Target, a YdhG-like domain-containing protein from Bacillales: MHPVKDPQVDEFIERLENPVQDIVSELRTLVFEAYPEMDEGFKWDKPSYAKEGLVCYMQTAKGHVNFGFYRGAELRDESNLLEGDGKKMRHVRLNRTDEIKSDELKLLIWDAVELNRK

Starting binder, a nanobody (VHH), numbered sequentially rather than by an antibody scheme: QVQLQESGGGLVQPGGSLRLSCSASGSISSDAYFGWYRQALGKQRELVANIAPSGSAYYIDSVKGRFTISRDNAKNMVYLQMNSLKPEDTAVYFCNAGQRLPSTGGRAYEYWGQGTQVTVSS

This is the structural model for those sequences.
């Protein structure tokens, strides 16, 4: 199965400066490694991912990326990666690519998709 | 109170197969997740596989295509079929059961078994 990448996300990534560009690029790869059939889009000025409902997004800032989960408050967070105090959304704050915990993030992505299948 | 008990571990040659079983006693929600974790000597415990109430399964890359997690809710059993075993699969394998809780940085309920040793050696 080949991922279907959104050209708007391609253009968004091209405009980013490092380290943010590298972080977003690696997270994008990770999302599709976790779920090759993930629906990628560009919503609310950021890369956004859905499968049977909203899953995750990449919120960029100067010098970091928040890898967010729309239903983060309902996720099992076995590695205690999620931050935030909103009603539903949670995120993992990433300042460098070596902070990306691939297996743990893939589990969160999988769990978020399963949450939508309820 | 939930208790989990693993069985089926043992010594096996490289390329061999083992089937681990996990029996769950007590009240477990029908929406619980089950998982298998492993801990090699001197290493941190790592996820191997997880199975959702829907029957959907997640595997770490190093075991994809070789291991299969399954559940039998009628018997309160969870299984891990391990094929094409390699020496790096040597570890104590733990069964886990958990449920989601709505919380900020909180915890699901988690129950752990005592573990069963798997040794892959020529």

The site centered on a helical stretch of the target, where W110 and L107 lay among the charged D103, K106, D111 and E114, with the loop residues R76 and E78 nearby. The nanobody met it with its CDR loops and several framework residues. All structures and effects described here are predictions from a structural model, plausible but untested by experiment. Each step mutated the working design, the best so far, and was compared with it.

## Step 1: R100→Q

Binder R100, in CDR3, formed a salt bridge with target D111, hydrogen-bonded to its backbone, and lay against E74, R76 and L115. R100→Q was predicted to weaken binding and was dropped. The model could not place this variant reliably, but neutral glutamine would be unable to keep the salt bridge.

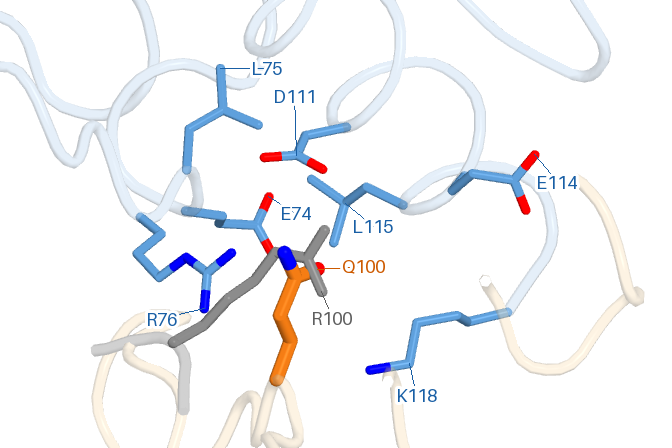
R100→Q, with the old side chain in gray, the new in orange, and target residues including E74, R76, D111 and L115 in blue. Only one of the repeated predictions is pictured each time, with dashes for its possible hydrogen bonds; the discussion ignores those that don't recur across predictions.

## Step 2: E110→D

Binder E110, also in CDR3, sat close to the like charge of target E78. With E110→D, predicted affinity was higher, and the mutation entered the working design. Aspartate formed a salt bridge with target R76. Shortening the side chain by one carbon apparently traded a repulsion for an attraction.

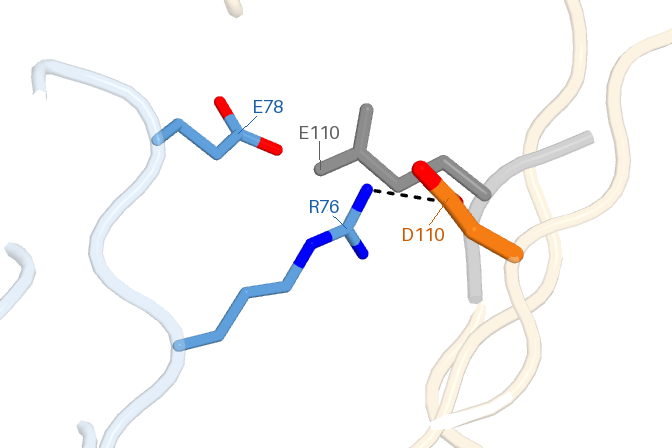
E110→D beside target R76 and E78.

## Step 3: D31→N

In CDR1, binder D31 had a salt bridge with target K118. D31→N left predicted binding about the same and was not kept. Asparagine only grazed the lysine, suggesting that this charge pair contributed little.

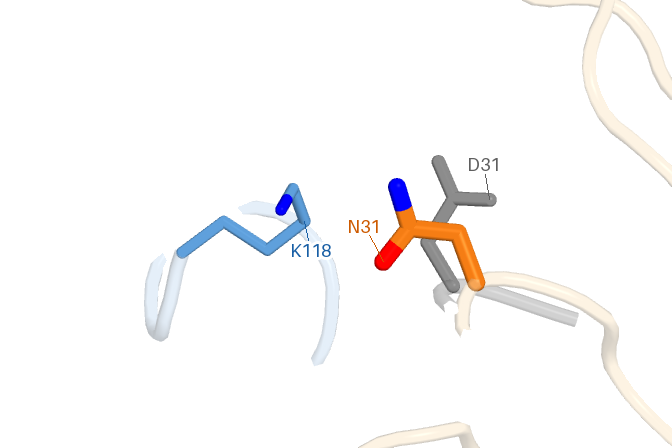
D31→N beside target K118.

## Step 4: S56→W

Binder S56, in CDR2, hydrogen-bonded to target W110 and E114. The predicted effect of S56→W was negative, so serine stayed. No dependable pose emerged. Tryptophan probably could not reproduce the bonds of a small hydroxyl in the same space.

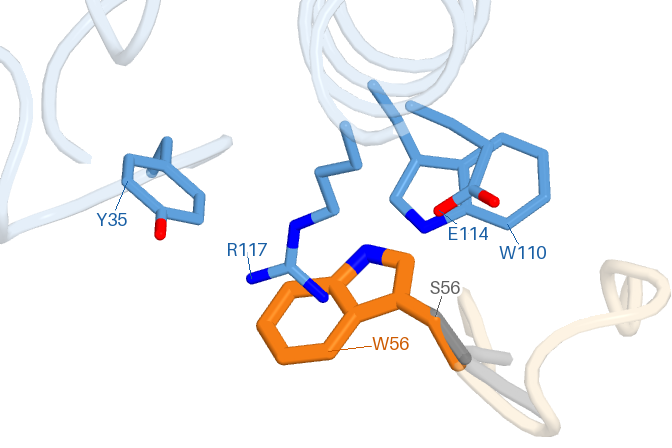
S56→W among target Y35, W110, E114 and R117.

## Step 5: S56→F and G98→D

S56→F replaced the same hydrogen-bonding serine, while G98→D changed a binder CDR3 glycine with no steady target contact. The pair came out far behind in the prediction and was discarded. The pose was uncertain. Phenylalanine lacks the hydroxyl, and replacing glycine can strain a loop, but their effects could not be separated.

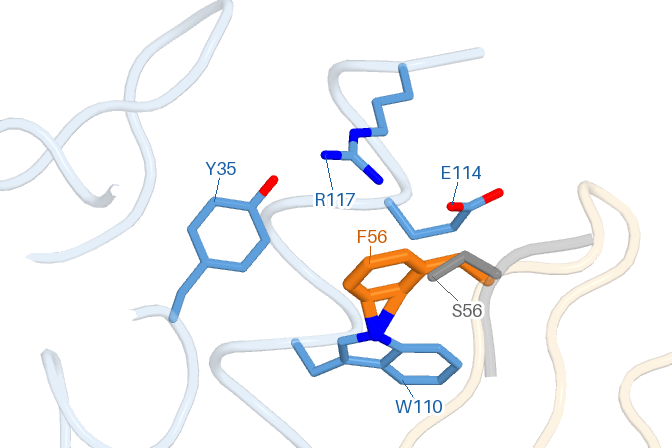
S56→F among target Y35, W110, E114 and R117.

## Step 6: S56→R and Y58→Q

S56→R was combined with Y58→Q. Binder Y58, in CDR2, rested on target K106, L107 and W110 and hydrogen-bonded to the backbone of D103. The mutations were predicted to destabilize the complex greatly, and neither was kept. No reliable placement was found. Crowding at 56, loss of the ring at 58, or both could have been responsible.

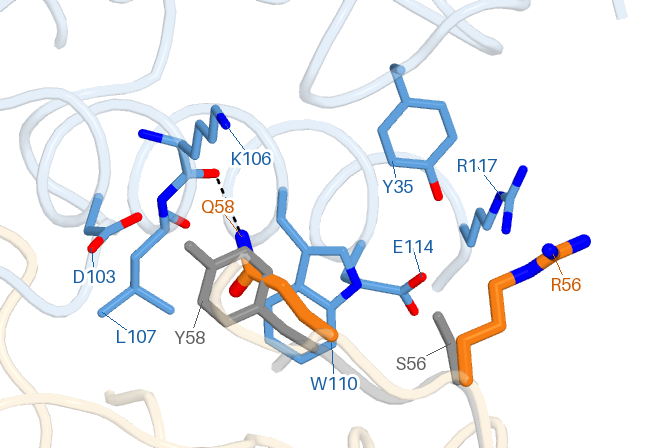
S56→R and Y58→Q, with target residues including K106, L107, W110 and E114.

## Step 7: R100→Y

In the working design, binder R100 paired with target D111 and touched E74 and L115, close to the positive K118. Predicted affinity was much lower with R100→Y, and arginine remained. The model settled on no clear pose. An aromatic ring seemed a poor substitute for a long, charged side chain.

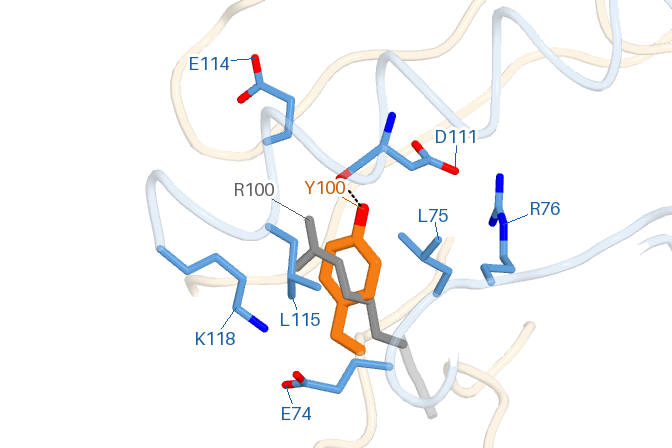
R100→Y among target residues including E74, D111, L115 and K118.

## Step 8: D31→W

D31→W replaced the binder's salt-bridge partner for target K118. It was predicted to weaken binding and was set aside. Its pose was unresolved, but since asparagine had been tolerated, bulk was a likelier cause than the lost charge.

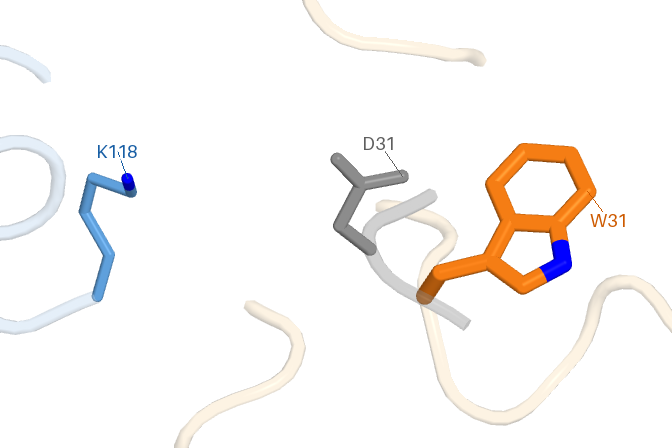
D31→W beside target K118.

## Step 9: Y58→D and D110→P

Y58→D removed the binder ring lying on target K106, L107 and W110, and D110→P removed the acid paired with target R76. The predicted effect was strongly negative, so both were rejected. The variant could not be positioned with confidence. With two separate contacts disturbed at once, neither could be singled out.

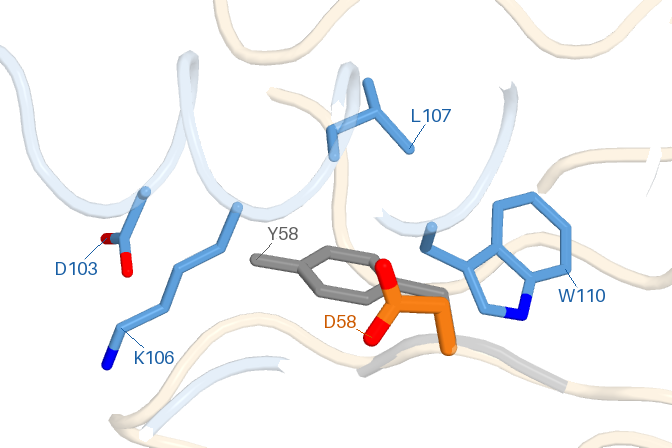
Y58→D with target D103, K106, L107 and W110, the variant laid onto the earlier design's pose.

## Step 10: R100→K

R100→K put a different positive residue at the binder position facing target D111. It came out behind in the prediction and was not adopted. There was no trustworthy pose to inspect, but charge alone appeared insufficient. Arginine's greater reach and flat, multiply hydrogen-bonding tip may have mattered.

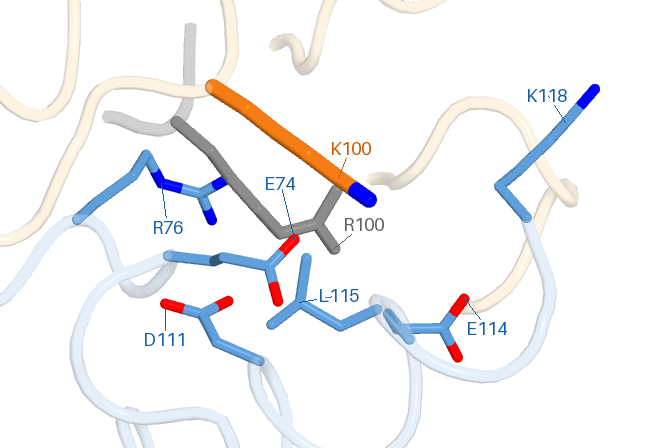
R100→K among target residues including E74, R76, D111 and L115.

## Step 11: Y33→E

Binder Y33, in CDR1, lay against target W110 and hydrogen-bonded to D111. Y33→E was predicted to destabilize the complex, so tyrosine stayed. The placement was uncertain, though glutamate would give up the aromatic packing and bring a negative charge toward D111.

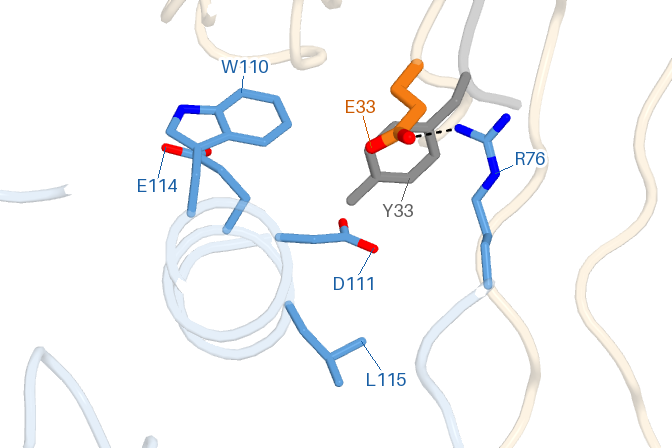
Y33→E among target residues including W110, D111 and E114.

## Step 12: Y58→F

Y58→F removed only the binder hydroxyl that bonded to the backbone of target D103. It was predicted to strengthen binding greatly and joined the working design. Phenylalanine kept the contacts with target K106, L107 and W110. Binder D61 gained a backbone hydrogen bond with D103, while binder Y33 lost its bond to D111. Removing the hydroxyl may have let the surfaces settle together better, although these small changes did not fully explain so large a gain.

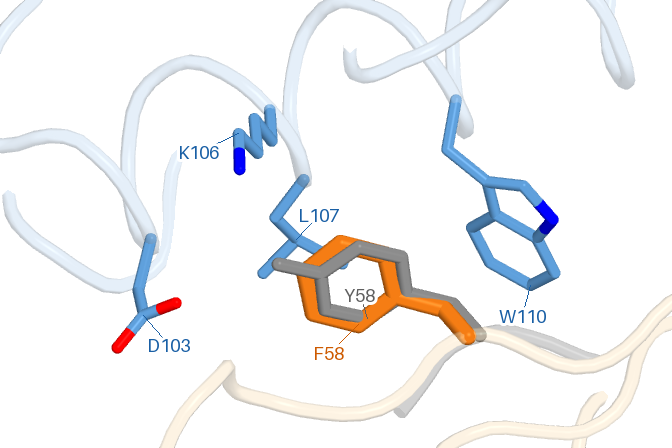
Y58→F with target D103, K106, L107 and W110.

## Step 13: F58→Y and L101→D

F58→Y restored the hydroxyl to the binder ring on target K106, L107 and W110. L101→D changed a CDR3 leucine that had no lasting target contact. Predicted affinity was far lower, and the working design stood. Tyrosine regained its bond to target D103, while aspartate found no steady partner. Given step 12, the reversal probably explained much of the loss, but L101→D was not tested alone.

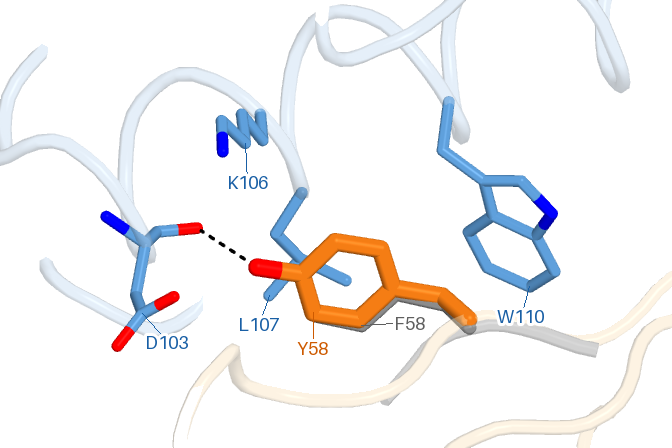
F58→Y with target D103, K106, L107 and W110.

## Step 14: P102→R

Binder P102, in CDR3, only brushed target E74. The predicted effect of P102→R was neutral, and proline was retained. Arginine made no stable contact, so the nearby acid apparently offered it no useful salt bridge.

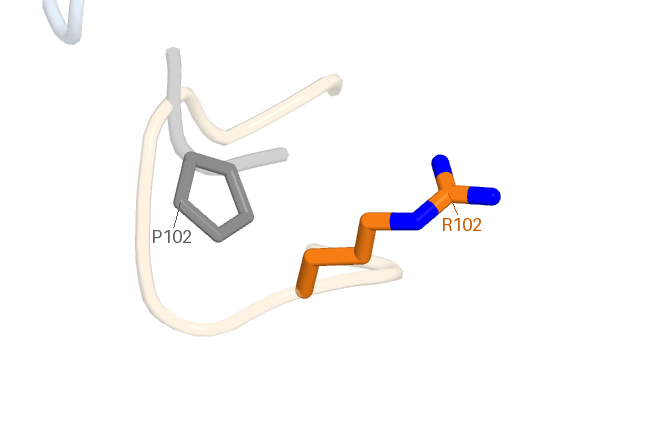
P102→R, with the old binder laid onto the new pose and no target residue close enough to draw.

## Step 15: A57→I and R107→E

A57→I altered a binder CDR2 residue that grazed target W110, and R107→E a CDR3 residue lightly touching target R76 and E78. The pair came out ahead in the prediction and was carried forward. I57 still only grazed W110 and E107 had no steady partner, but the pose shifted. Binder R100 gained a salt bridge with target E78 and contact with L107, and binder L101 came to rest on L115. The benefit thus seemed indirect and could not be assigned to either mutation.

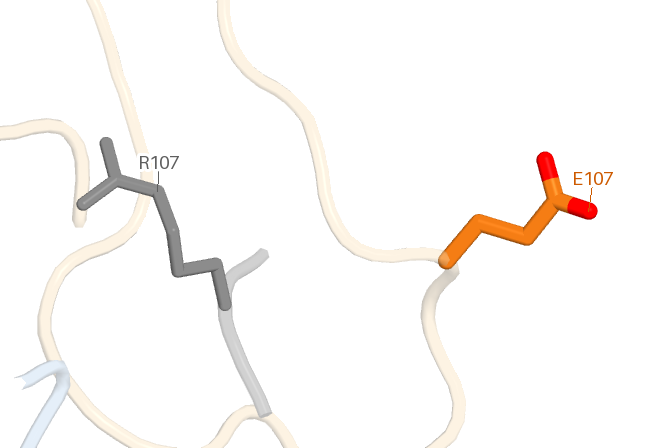
R107→E, with the old binder laid onto the new pose and no target residue close enough to draw.

## Step 16: R100→Y and L101→S

Binder R100 now bridged target E78 and D111, while binder L101 lay on E114 and L115. Together, R100→Y and L101→S were predicted to weaken binding sharply and were discarded. The nanobody took a different pose, with Y100 against target W44, K46, Y57 and M89 and hydrogen-bonded to Q59, and S101 just reaching M89. These contacts apparently did not make up for those lost.

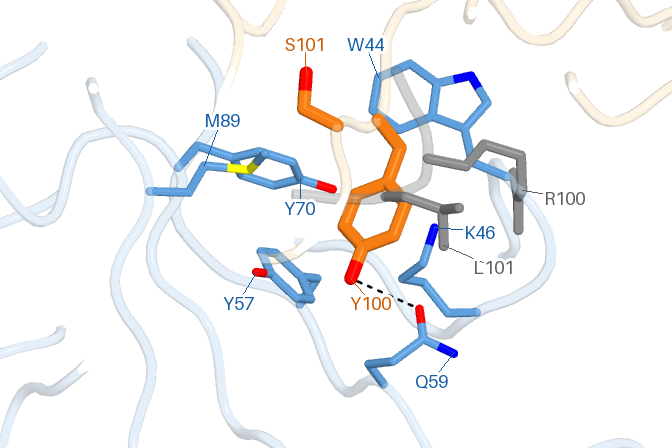
R100→Y and L101→S with target residues including W44, K46, Y57, Q59 and M89, the old binder laid onto the new pose.

## Step 17: R100→F

R100→F replaced that same binder arginine, which also touched target R76 and L107. The predicted effect was strongly negative, and the working design was unchanged. No convincing pose was found. Phenylalanine could form neither salt bridge, a likely reason for the loss.

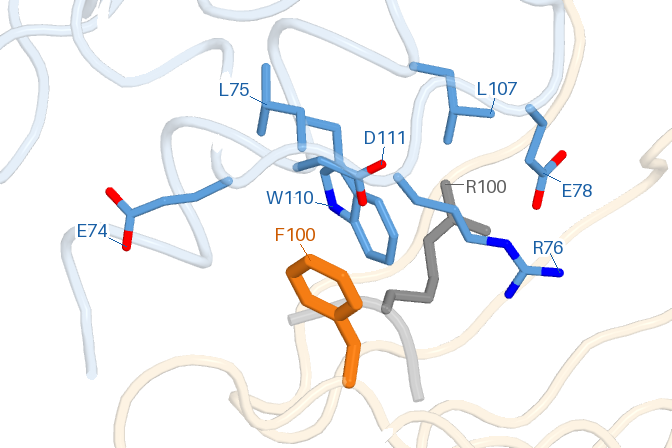
R100→F among target residues including R76, E78, L107 and D111, the variant laid onto the earlier design's pose.

## What the predictions favored

The best design, from step 15, carried A57→I, Y58→F, R107→E and E110→D. Its predicted affinity was far higher than the starting binder's, and its interface was modelled with confidence.

Final sequence: QVQLQESGGGLVQPGGSLRLSCSASGSISSDAYFGWYRQALGKQRELVANIAPSGSIFYIDSVKGRFTISRDNAKNMVYLQMNSLKPEDTAVYFCNAGQRLPSTGGEAYDYWGQGTQVTVSS

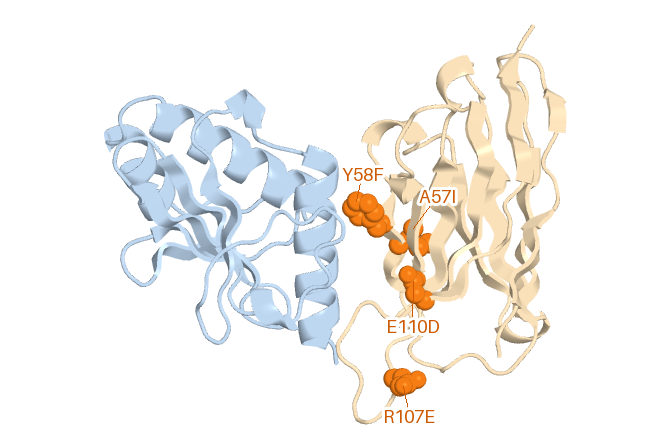
The final complex, with the target in pale blue, the binder in pale orange, and side chains that differ from the start as orange spheres.

The predictions favored a binder that surrounded target W110 and L107 with close packing. That meant a ring at binder position 58, phenylalanine ahead of tyrosine, along with Y33 and a small hydroxyl at 56 bonding to target W110 and E114. Binder L47, N50, A52 and S54 supported this patch but were never varied. Neither were Y37, which bonded to target E78, or I60 and D61, which met target D103, with D61 also pairing with K106.

Around this core, the model preferred precisely placed charges: arginine at binder position 100, reaching target D111 and E78, and the shorter acid, aspartate, at binder position 110, facing target R76. Binder L101 added packing on target L115, while positions 31 and 102 each tolerated a mutation without gain. The changes to avoid, by these predictions, were replacing R100 (even with lysine), putting bulk at 56 or 31, and placing an acid at 33. Polar replacements for the ring at 58 also fared poorly, though they were tried only alongside other mutations.